Substitutions in a nanobody modelled against a fluoroacetyl-CoA-specific thioesterase-like domain-containing protein from Actinomycetes

Target sequence: MVREDDCATRWGNDGLMVLSTPAMLGLMEQTCVEVLAPVLAAGEMTVGVGVTLTHAAVAGCGEPVAYRVALTVVGRDVDVDFTVVGPTGTVLGHGSHRRRVVDRAAFLRRLPPPTG

Starting nanobody, the first template (both chains numbered sequentially, not by an antibody scheme): QVQLQESGGGLVQAGDSLRLSCAASGRLSSKMSLGWFRQAPGKEREFVAGIDGSDGRIHYADFVKGRFTISRDNVKNTVYLQMNSLKPEDTAVYYCAARRRIESPTLDVTVIYWGQGTQVTVSS

Structure prediction before any mutation:
């Protein structure tokens, strides 16, 4: 379902409320995170390492959309193919995404530690 | 992390039997389909046998019917492949796979998990 926040305009079209490219990617990534979460061990997370997207058509706010997502998991690597479709089966977008299972603590150690 | 781990492969002679096991290190849903695939050198990975998660039906590739039996232990979260009357052409890396589908009006997700594989070598 296309929400108003997913249609927030940064596109310069006055009065035009449509599903944005950034929102399409964000909803796909959120889906991947939610689907993978129950199979991760405590202390694990996934991080995105790449994405492609073709935004092929426009959906207005309030229009129902569906996500078709195929995840292939081998060890720590997750490959994703996705398609976003409108109510009549029109392809609104499609693409690929890669995620990796990482240890949360080890991943955070790659960041500068807080002073203290 | 969820992983599938195969075991039971090895080197055997034609006519011998082997039993492959695949244990999941995480929780497998009763709705997951489970199966075995194999890949010989220079060939594409091909389906061997599977158990459909939705109805429990068992399927075999035509080339293995009558020689192989797939079974499942729901308590141990383990799937087995009993391979009898092995032939040199059965030589391959055998992979365990689990497939999960999540379906709703706005979401259709397919997840497939692969093991690392176990080598089966059948000498003449």
């Amino acid at each position: 379902m296309v929400r108003e926040d997913d249609c927030a305009t940064r596109w310069g079209n006055d009065g035009l409320m449509v599903l944005s490219t950034p929102a399409m990617l964000g909803l796909m990534e959120q889906t991947c995170v939610e689907v993978l979460a129950p199979v991760l061990a405590a202390g694990e997370m996934t991080v995105g390492v790449g994405v492609t997207l073709t935004h092929a058509a426009v959906a207005g706010c309030g229009e129902p959309v569906a996500y078709r997502v195929a995840l292939t998991v081998v060890g720590r690597d997750v490959d994703v193919d996705f398609t976003v479709v409108g109510p009549t089966g029109t392809v609104l977008g499609h693409g690929s995404h890669r995620r990796r299972v990482v240890d949360r603590a080890a991943f955070l150690r790659r960041l500068p530690p807080p002073t203290g | 992390q969820v992983q599938l781990q195969e075991s039971g492969g090895g080197l055997v002679q034609a006519g011998d039997s082997l039993r492959l096991s695949c244990a999941a290190s995480g929780r497998l849903s009763s709705k997951m389909s489970l199966g075995w695939f194999r890949q010989a050198p220079g060939k594409e990975r091909e389906f061997v046998a599977g158990i459909d998660g939705s109805d429990g039906r068992i399927h075999y590739a035509d080339f293995v019917k009558g020689r192989f039996t797939i079974s499942r232990d729901n308590v141990k979260n383990t799937v087995y492949l009993q391979m009898n009357s092995l032939k040199p052409e059965d030589t391959a890396v055998y992979y365990c796979a689990a497939r999960r589908r999540i379906e709703s009006p706005t979401l259709d997700v397919t997840v497939i998990y692969w093991g690392q594989g176990t080598q089966v070598t059948v000498s003449s």

Nothing here rests on measurement; every structure and every effect on binding is a computed prediction.

Round 1. Thr106Gly removed a side chain in the binder's CDR3, at a residue whose backbone was hydrogen-bonded to that of target Tyr67. When it was applied, predicted binding stayed about level. Glycine kept the hydrogen bond, although binder Asp108 no longer rested against target Arg68. Position 106 appeared to contribute through its main chain, with little need for the threonine side chain. The template was retained.

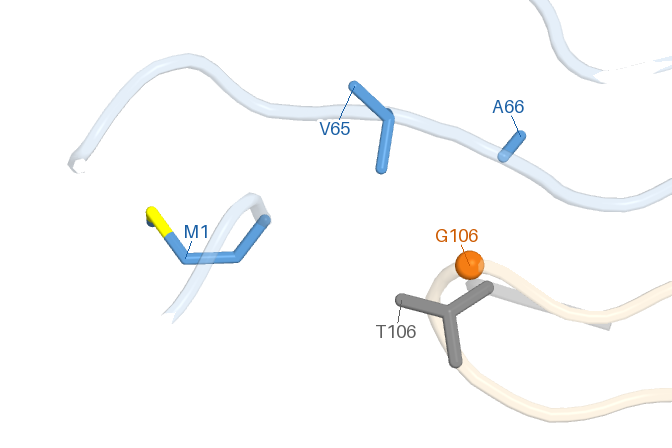
Thr106Gly near target Met1, Val65 and Ala66, with the old side chain in gray, the new one in orange and target residues in blue. Dashes in these pictures mark polar contacts in a single prediction; the description keeps to bonds found in a majority of the models.

Round 2. Ile102Phe+Pro105Tyr placed two aromatic residues in CDR3, where Ile102 had packed against Val35 in a target helix and Pro105 had only grazed target Ala66. Modelled in complex with the target, the variant was seemingly a weaker binder. Phe102 still met Val35, and Tyr105 found no lasting partner. The added bulk gained nothing, and losing proline may have relaxed the loop, but the effects of the two substitutions could not be separated.

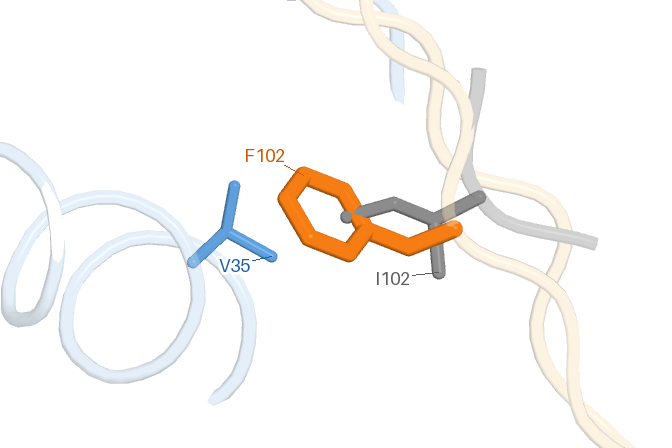
Ile102Phe beside target Val35.

Round 3. Val111Pro altered a CDR3 residue that packed against Leu71 in a target strand. With this substitution, the predicted hold on the target loosened greatly, and the complex could no longer be modelled with confidence. The flanking binder residues, Thr110 and Ile112, had paired their backbones with the target as in a β-sheet. Proline fits poorly in the middle of such a strand and probably disrupted the pairing.

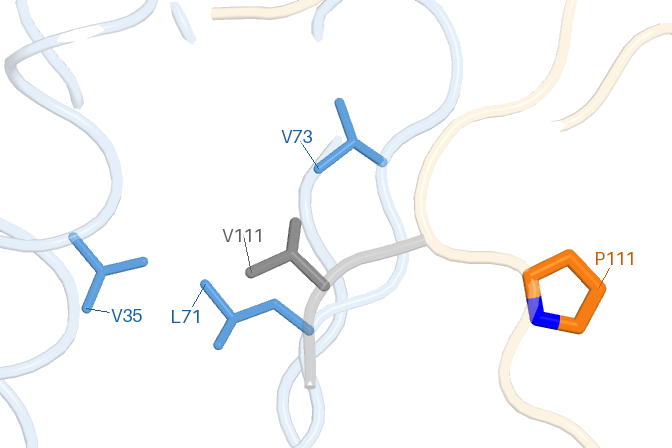
Val111Pro laid onto the template's pose, with target Val35, Leu71 and Val73.

Round 4. Thr106Tyr+Asp108Pro changed two binder residues that made backbone hydrogen bonds to target Tyr67; Asp108 also bonded to the backbone of Val69 and lay against Arg68. When the pair was introduced, predicted binding fell sharply. No reliable binding arrangement emerged. Proline, which has no amide hydrogen to donate, was the likelier cause on chemical grounds, although this round alone could not exclude the tyrosine.

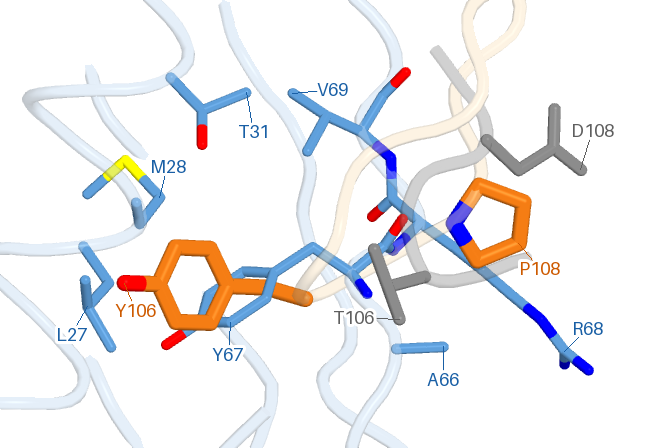
Thr106Tyr+Asp108Pro laid onto the template's pose, with target Leu27, Met28, Thr31 and Ala66 to Val69.

Round 5. Thr110Gly stripped the side chain from a CDR3 residue whose backbone paired with target Val69 and Leu71. The modelled variant appeared to bind more weakly. Those hydrogen bonds persisted, so no lost contact accounted for the result. Threonine, being β-branched, favors an extended backbone, whereas flexible glycine may have made the strand more costly to order.

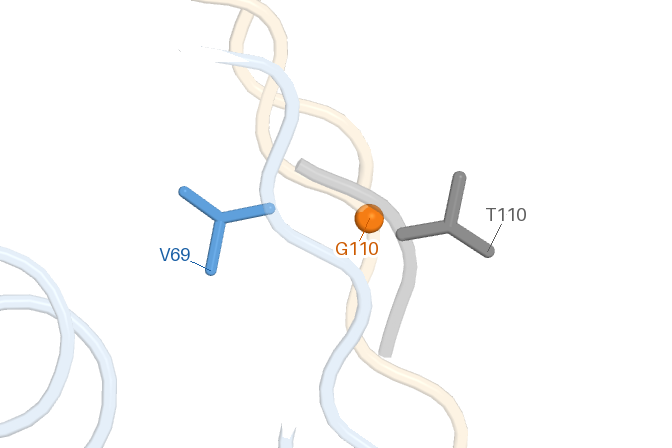
Thr110Gly beside target Val69.

Round 6. Asp108Pro was made alone, at the binder residue that paired with target Tyr67 and Val69 and touched Arg68. With it, the computed hold on the target became far looser, and again no dependable pose was found. The proline was thus sufficient to reproduce the outcome of round 4, most plausibly because its ring removed a backbone donor needed for strand pairing.

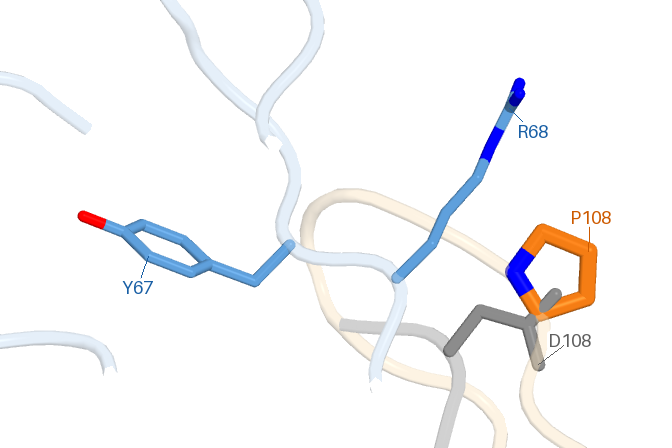
Asp108Pro laid onto the template's pose, with target Tyr67 and Arg68.

Round 7. Thr110Trp put a large aromatic residue at the binder position paired with target Val69 and Leu71. When it was applied, predicted binding went down. The backbone bonds survived, but the indole gained no firm contact, and binder Gln1 lost its hydrogen bond to target Glu44. Since both glycine and tryptophan fared worse than threonine, a compact, β-branched residue seemed the better fit here.

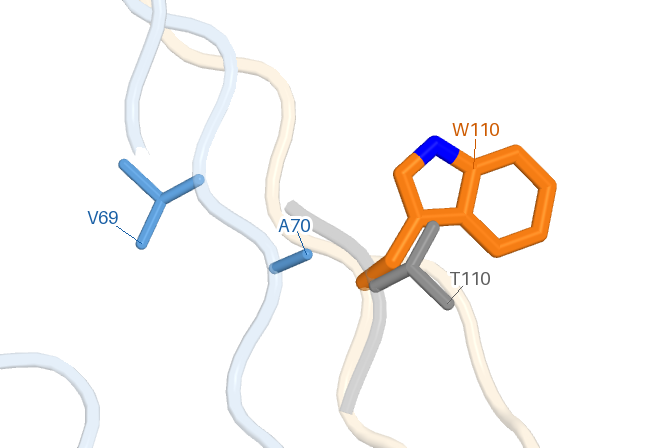
Thr110Trp beside target Val69 and Ala70.

Round 8. Leu107Gly removed the CDR3 side chain that packed against Thr31 in the target helix. In the modelled complex, this variant looked a much weaker binder. The pose shifted, leaving Gly107 only brushing target Met1, Val65 and Tyr67. Binder Thr110 took up backbone bonding with Tyr67 while Thr106 lost it and moved against target Leu27, and binder Val109 reached Thr31. The contacts of binder Gln1 with Glu44 and Asp108 with Arg68 also disappeared. The leucine had probably served as a hydrophobic anchor that kept the strand in register.

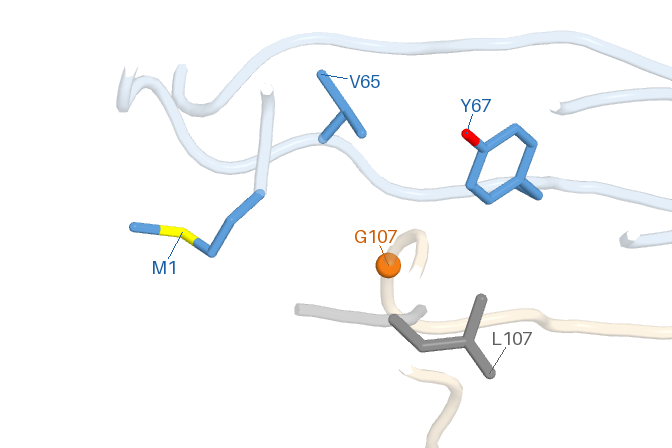
Leu107Gly with target Met1, Val65 and Tyr67, the old binder laid onto the new pose.

Round 9. Thr106Tyr+Ile112Val changed both ends of the paired CDR3 segment. Thr106 had bonded to the backbone of target Tyr67, while Ile112 had paired with Leu71 and Val73 and packed against Thr72. With these substitutions, the predicted hold was essentially unchanged. The backbone bonds remained, but the shorter Val112 no longer reached Thr72. Unless the effects cancelled, that packing mattered little and position 106 had room for an aromatic ring. The template stayed as it was.

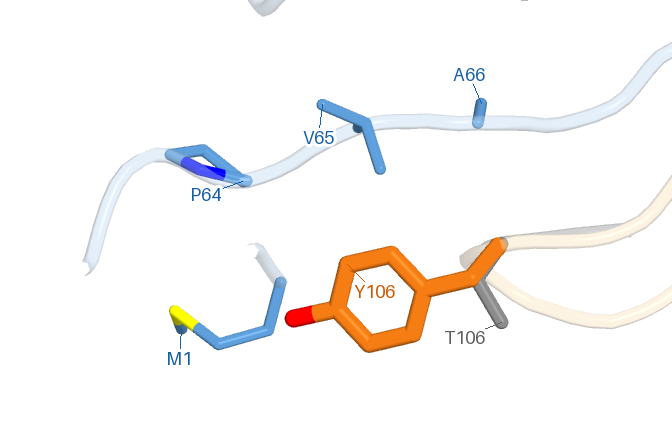
Thr106Tyr near target Met1, Pro64, Val65 and Ala66.

Round 10. Leu107Val+Asp108Gly shortened adjacent binder side chains, which had rested on target Thr31 and Arg68, respectively. When both were applied, predicted binding declined. Val107 made only glancing contact with Thr31 and Tyr67; Gly108 kept the pairing with Tyr67 and Val69 but had nothing to offer Arg68. Binder Gln1 also lost its bond to target Glu44. A shortened anchor would agree with round 8, although glycine's flexibility could equally have contributed.

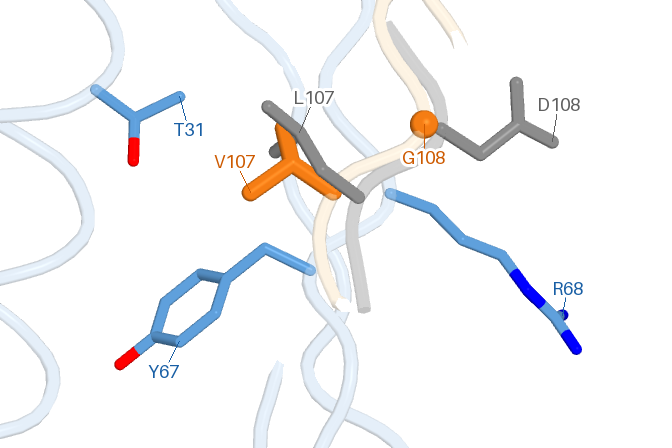
Leu107Val+Asp108Gly with target Thr31, Tyr67 and Arg68.

Round 11. Asp108Gln+Thr110Tyr replaced two binder residues that together paired with target Tyr67, Val69 and Leu71, Asp108 also touching Arg68. The variant, modelled with the target, seemed to bind less well. The pairing held, Gln108 added a hydrogen bond to Arg68, Tyr110 packed against target Ala70, and binder Arg27 reached target Val39. However, binder Val109 lost contact with Val69. The new contacts may not have made up for losing a negative charge beside Arg68 or the β-branching at 110; neither cause was isolated.

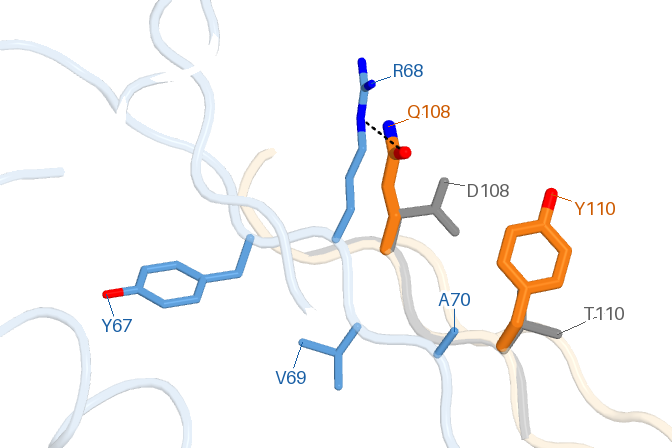
Asp108Gln+Thr110Tyr with target Tyr67, Arg68, Val69 and Ala70.

Round 12. Ile112Thr+Tyr113Gln altered the end of CDR3, where Ile112 paired with target Leu71 and Val73 and touched Thr72, and Tyr113 packed against Val73. With this pair, the predicted hold on the target tightened, and the variant became the template. Thr112 kept the backbone bonds but gave up the Thr72 contact, while Gln113 touched Val39 in the target helix as well as Val73. A flexible side chain may have fitted between these valines better than a rigid ring, with threonine preserving the strand, but neither substitution could be credited alone.

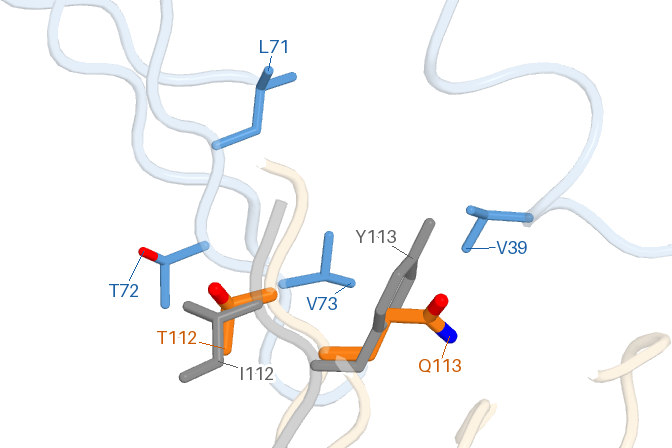
Ile112Thr+Tyr113Gln with target Val39, Leu71, Thr72 and Val73.

Round 13. Val109Glu introduced a carboxylate at a CDR3 position that packed against target Val35 and Val69. When it was applied to the new template, predicted binding dropped steeply. The variant could not be placed on the target with any certainty. The valine had faced a nonpolar surface between helix and strand, where burying a charge without a partner would be costly.

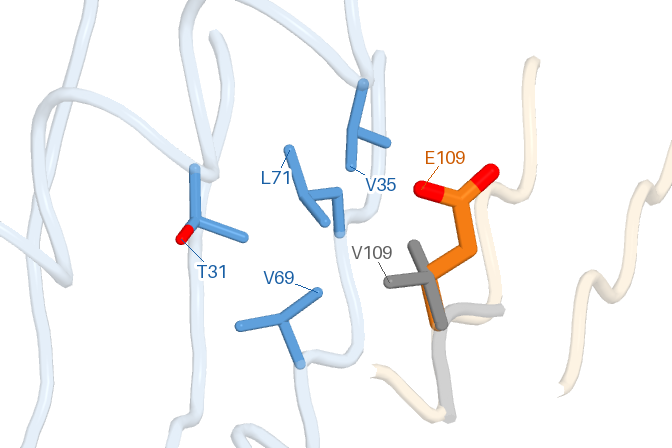
Val109Glu with target Thr31, Val35, Val69 and Leu71.

Round 14. Leu107Phe enlarged the binder side chain lying on target Thr31. Modelled in complex, the variant was seemingly no different as a binder, and it was not carried forward. Phe107 touched both Thr31 and Tyr67, while binder Asp108 lost its packing against Arg68. Taken with the glycine and valine variants, this suggested that the site needed a hydrophobic residue of about leucine's reach, with no clear return on further bulk.

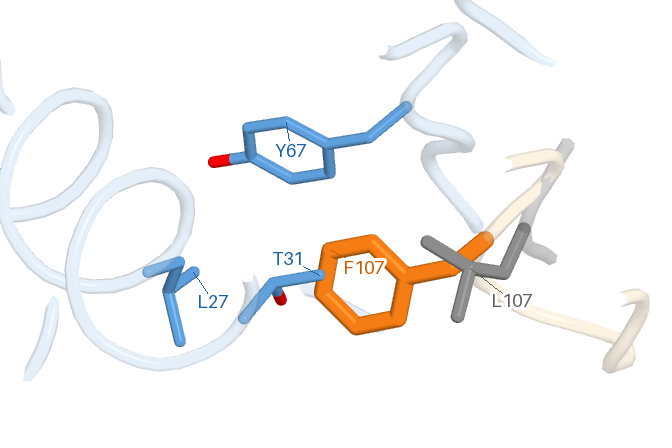
Leu107Phe with target Leu27, Thr31 and Tyr67.

Round 15. Gln113Met changed the binder residue that packed against target Val39 and Val73. With methionine there, the computed hold grew tighter, and this variant replaced the template. Met113 touched the same valines, so the gain probably lay in the character of the contact. Methionine retained the reach and flexibility of glutamine without placing a polar amide against hydrocarbon side chains.

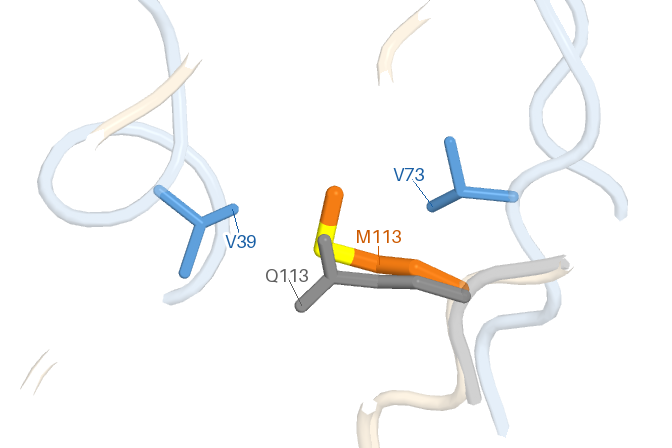
Gln113Met with target Val39 and Val73.

Round 16. Thr106Arg placed a long, positively charged side chain on the binder residue whose backbone bonded to target Tyr67. When it was applied, predicted binding remained about the same, and the template was kept. Arg106 preserved the bond and additionally lay against target Met1. As with glycine and tyrosine, the identity of this side chain appeared to matter little.

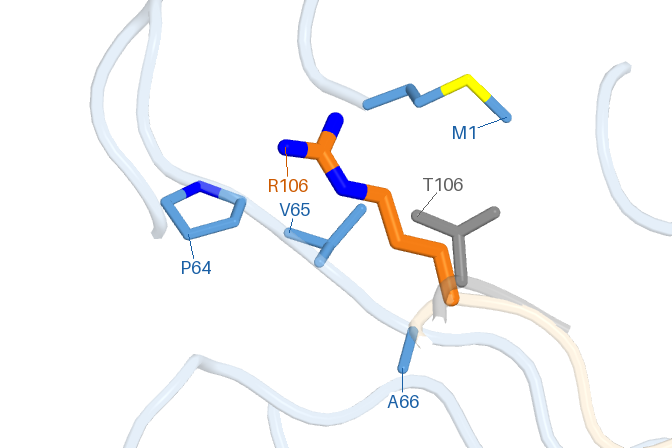
Thr106Arg near target Met1, Pro64, Val65 and Ala66.

Round 17. Thr106Arg+Asp108Pro combined substitutions at the binder residues paired with target Tyr67, of which Asp108 also contacted Val69 and Arg68. The modelled variant was, to all appearances, a far weaker binder. It yielded no trustworthy pose. Because arginine alone had been tolerated, the proline was the probable cause, and the substitutions adopted at 112 and 113 did not compensate for it.

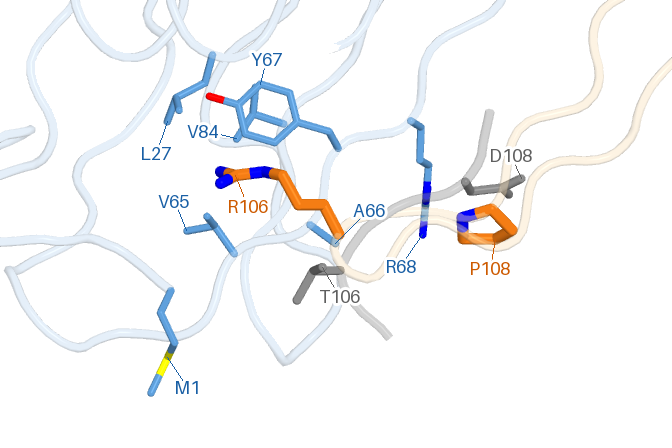
Thr106Arg+Asp108Pro laid onto the template's pose, with target Met1, Leu27, Val65 to Arg68 and Val84.

Round 18. Val111Leu lengthened a CDR3 side chain that, in the current template, packed against target Val35. With leucine, the predicted hold on the target tightened, and the substitution was adopted. Leu111 reached both Val35 and Val39, although binder Ile102 lost its contact with Val35. The longer side chain probably filled the hydrophobic space along the helix more completely while, unlike proline, remaining compatible with the strand.

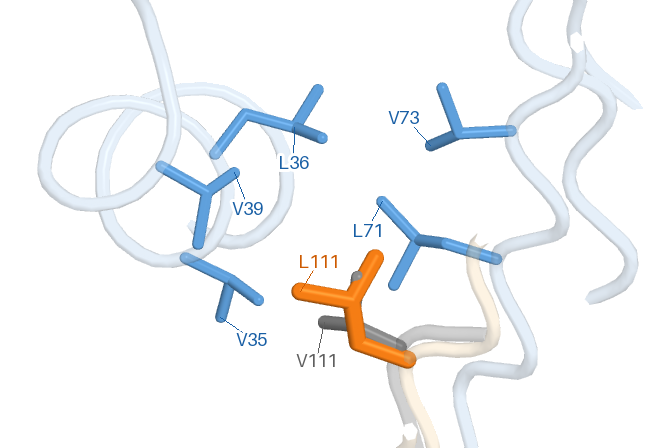
Val111Leu with target Val35, Leu36, Val39, Leu71 and Val73.

The round 18 variant was the best overall and carried Val111Leu+Ile112Thr+Tyr113Met relative to the start. It was predicted to bind far better than the starting nanobody, through a confidently modelled interface.

Final sequence: QVQLQESGGGLVQAGDSLRLSCAASGRLSSKMSLGWFRQAPGKEREFVAGIDGSDGRIHYADFVKGRFTISRDNVKNTVYLQMNSLKPEDTAVYYCAARRRIESPTLDVTLTMWGQGTQVTVSS

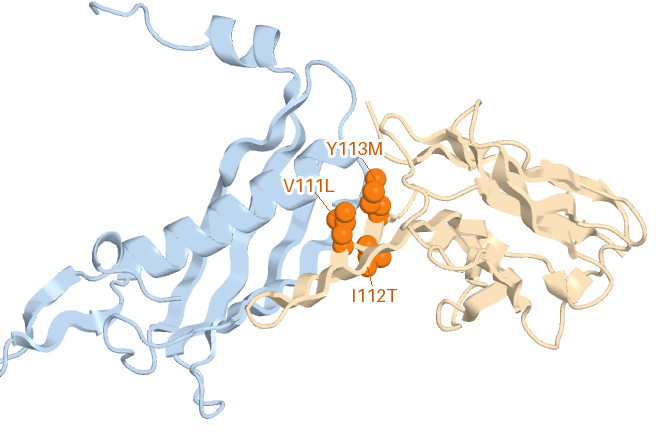
The final complex, with the target in pale blue, the binder in pale orange and side chains that differ from the start as orange spheres.

Overall, the predictions favored a binder that laid an extended strand along the target from Tyr67 to Val73. Binder positions 106, 108, 110 and 112, together with framework Trp114, supplied the backbone hydrogen bonds. Among these, 106 accepted varied side chains, aspartate beside target Arg68 was not bettered at 108, and β-branched residues suited 110 and 112. Trp114 also packed against target Val74, while binder Gln1, Gln3 and Met32 made further contacts with target Arg76, Val73 and Val39, respectively.

At the alternating positions, the models favored hydrophobic side chains: leucine or phenylalanine at 107 against target Thr31, valine at 109 against Val35, leucine at 111 against Val35 and Val39, and methionine at 113 against Val39 and Val73. They disfavored proline at 108 or 111, a negative charge at 109, loss of the side chain at 107, and glycine or a bulky aromatic residue at 110.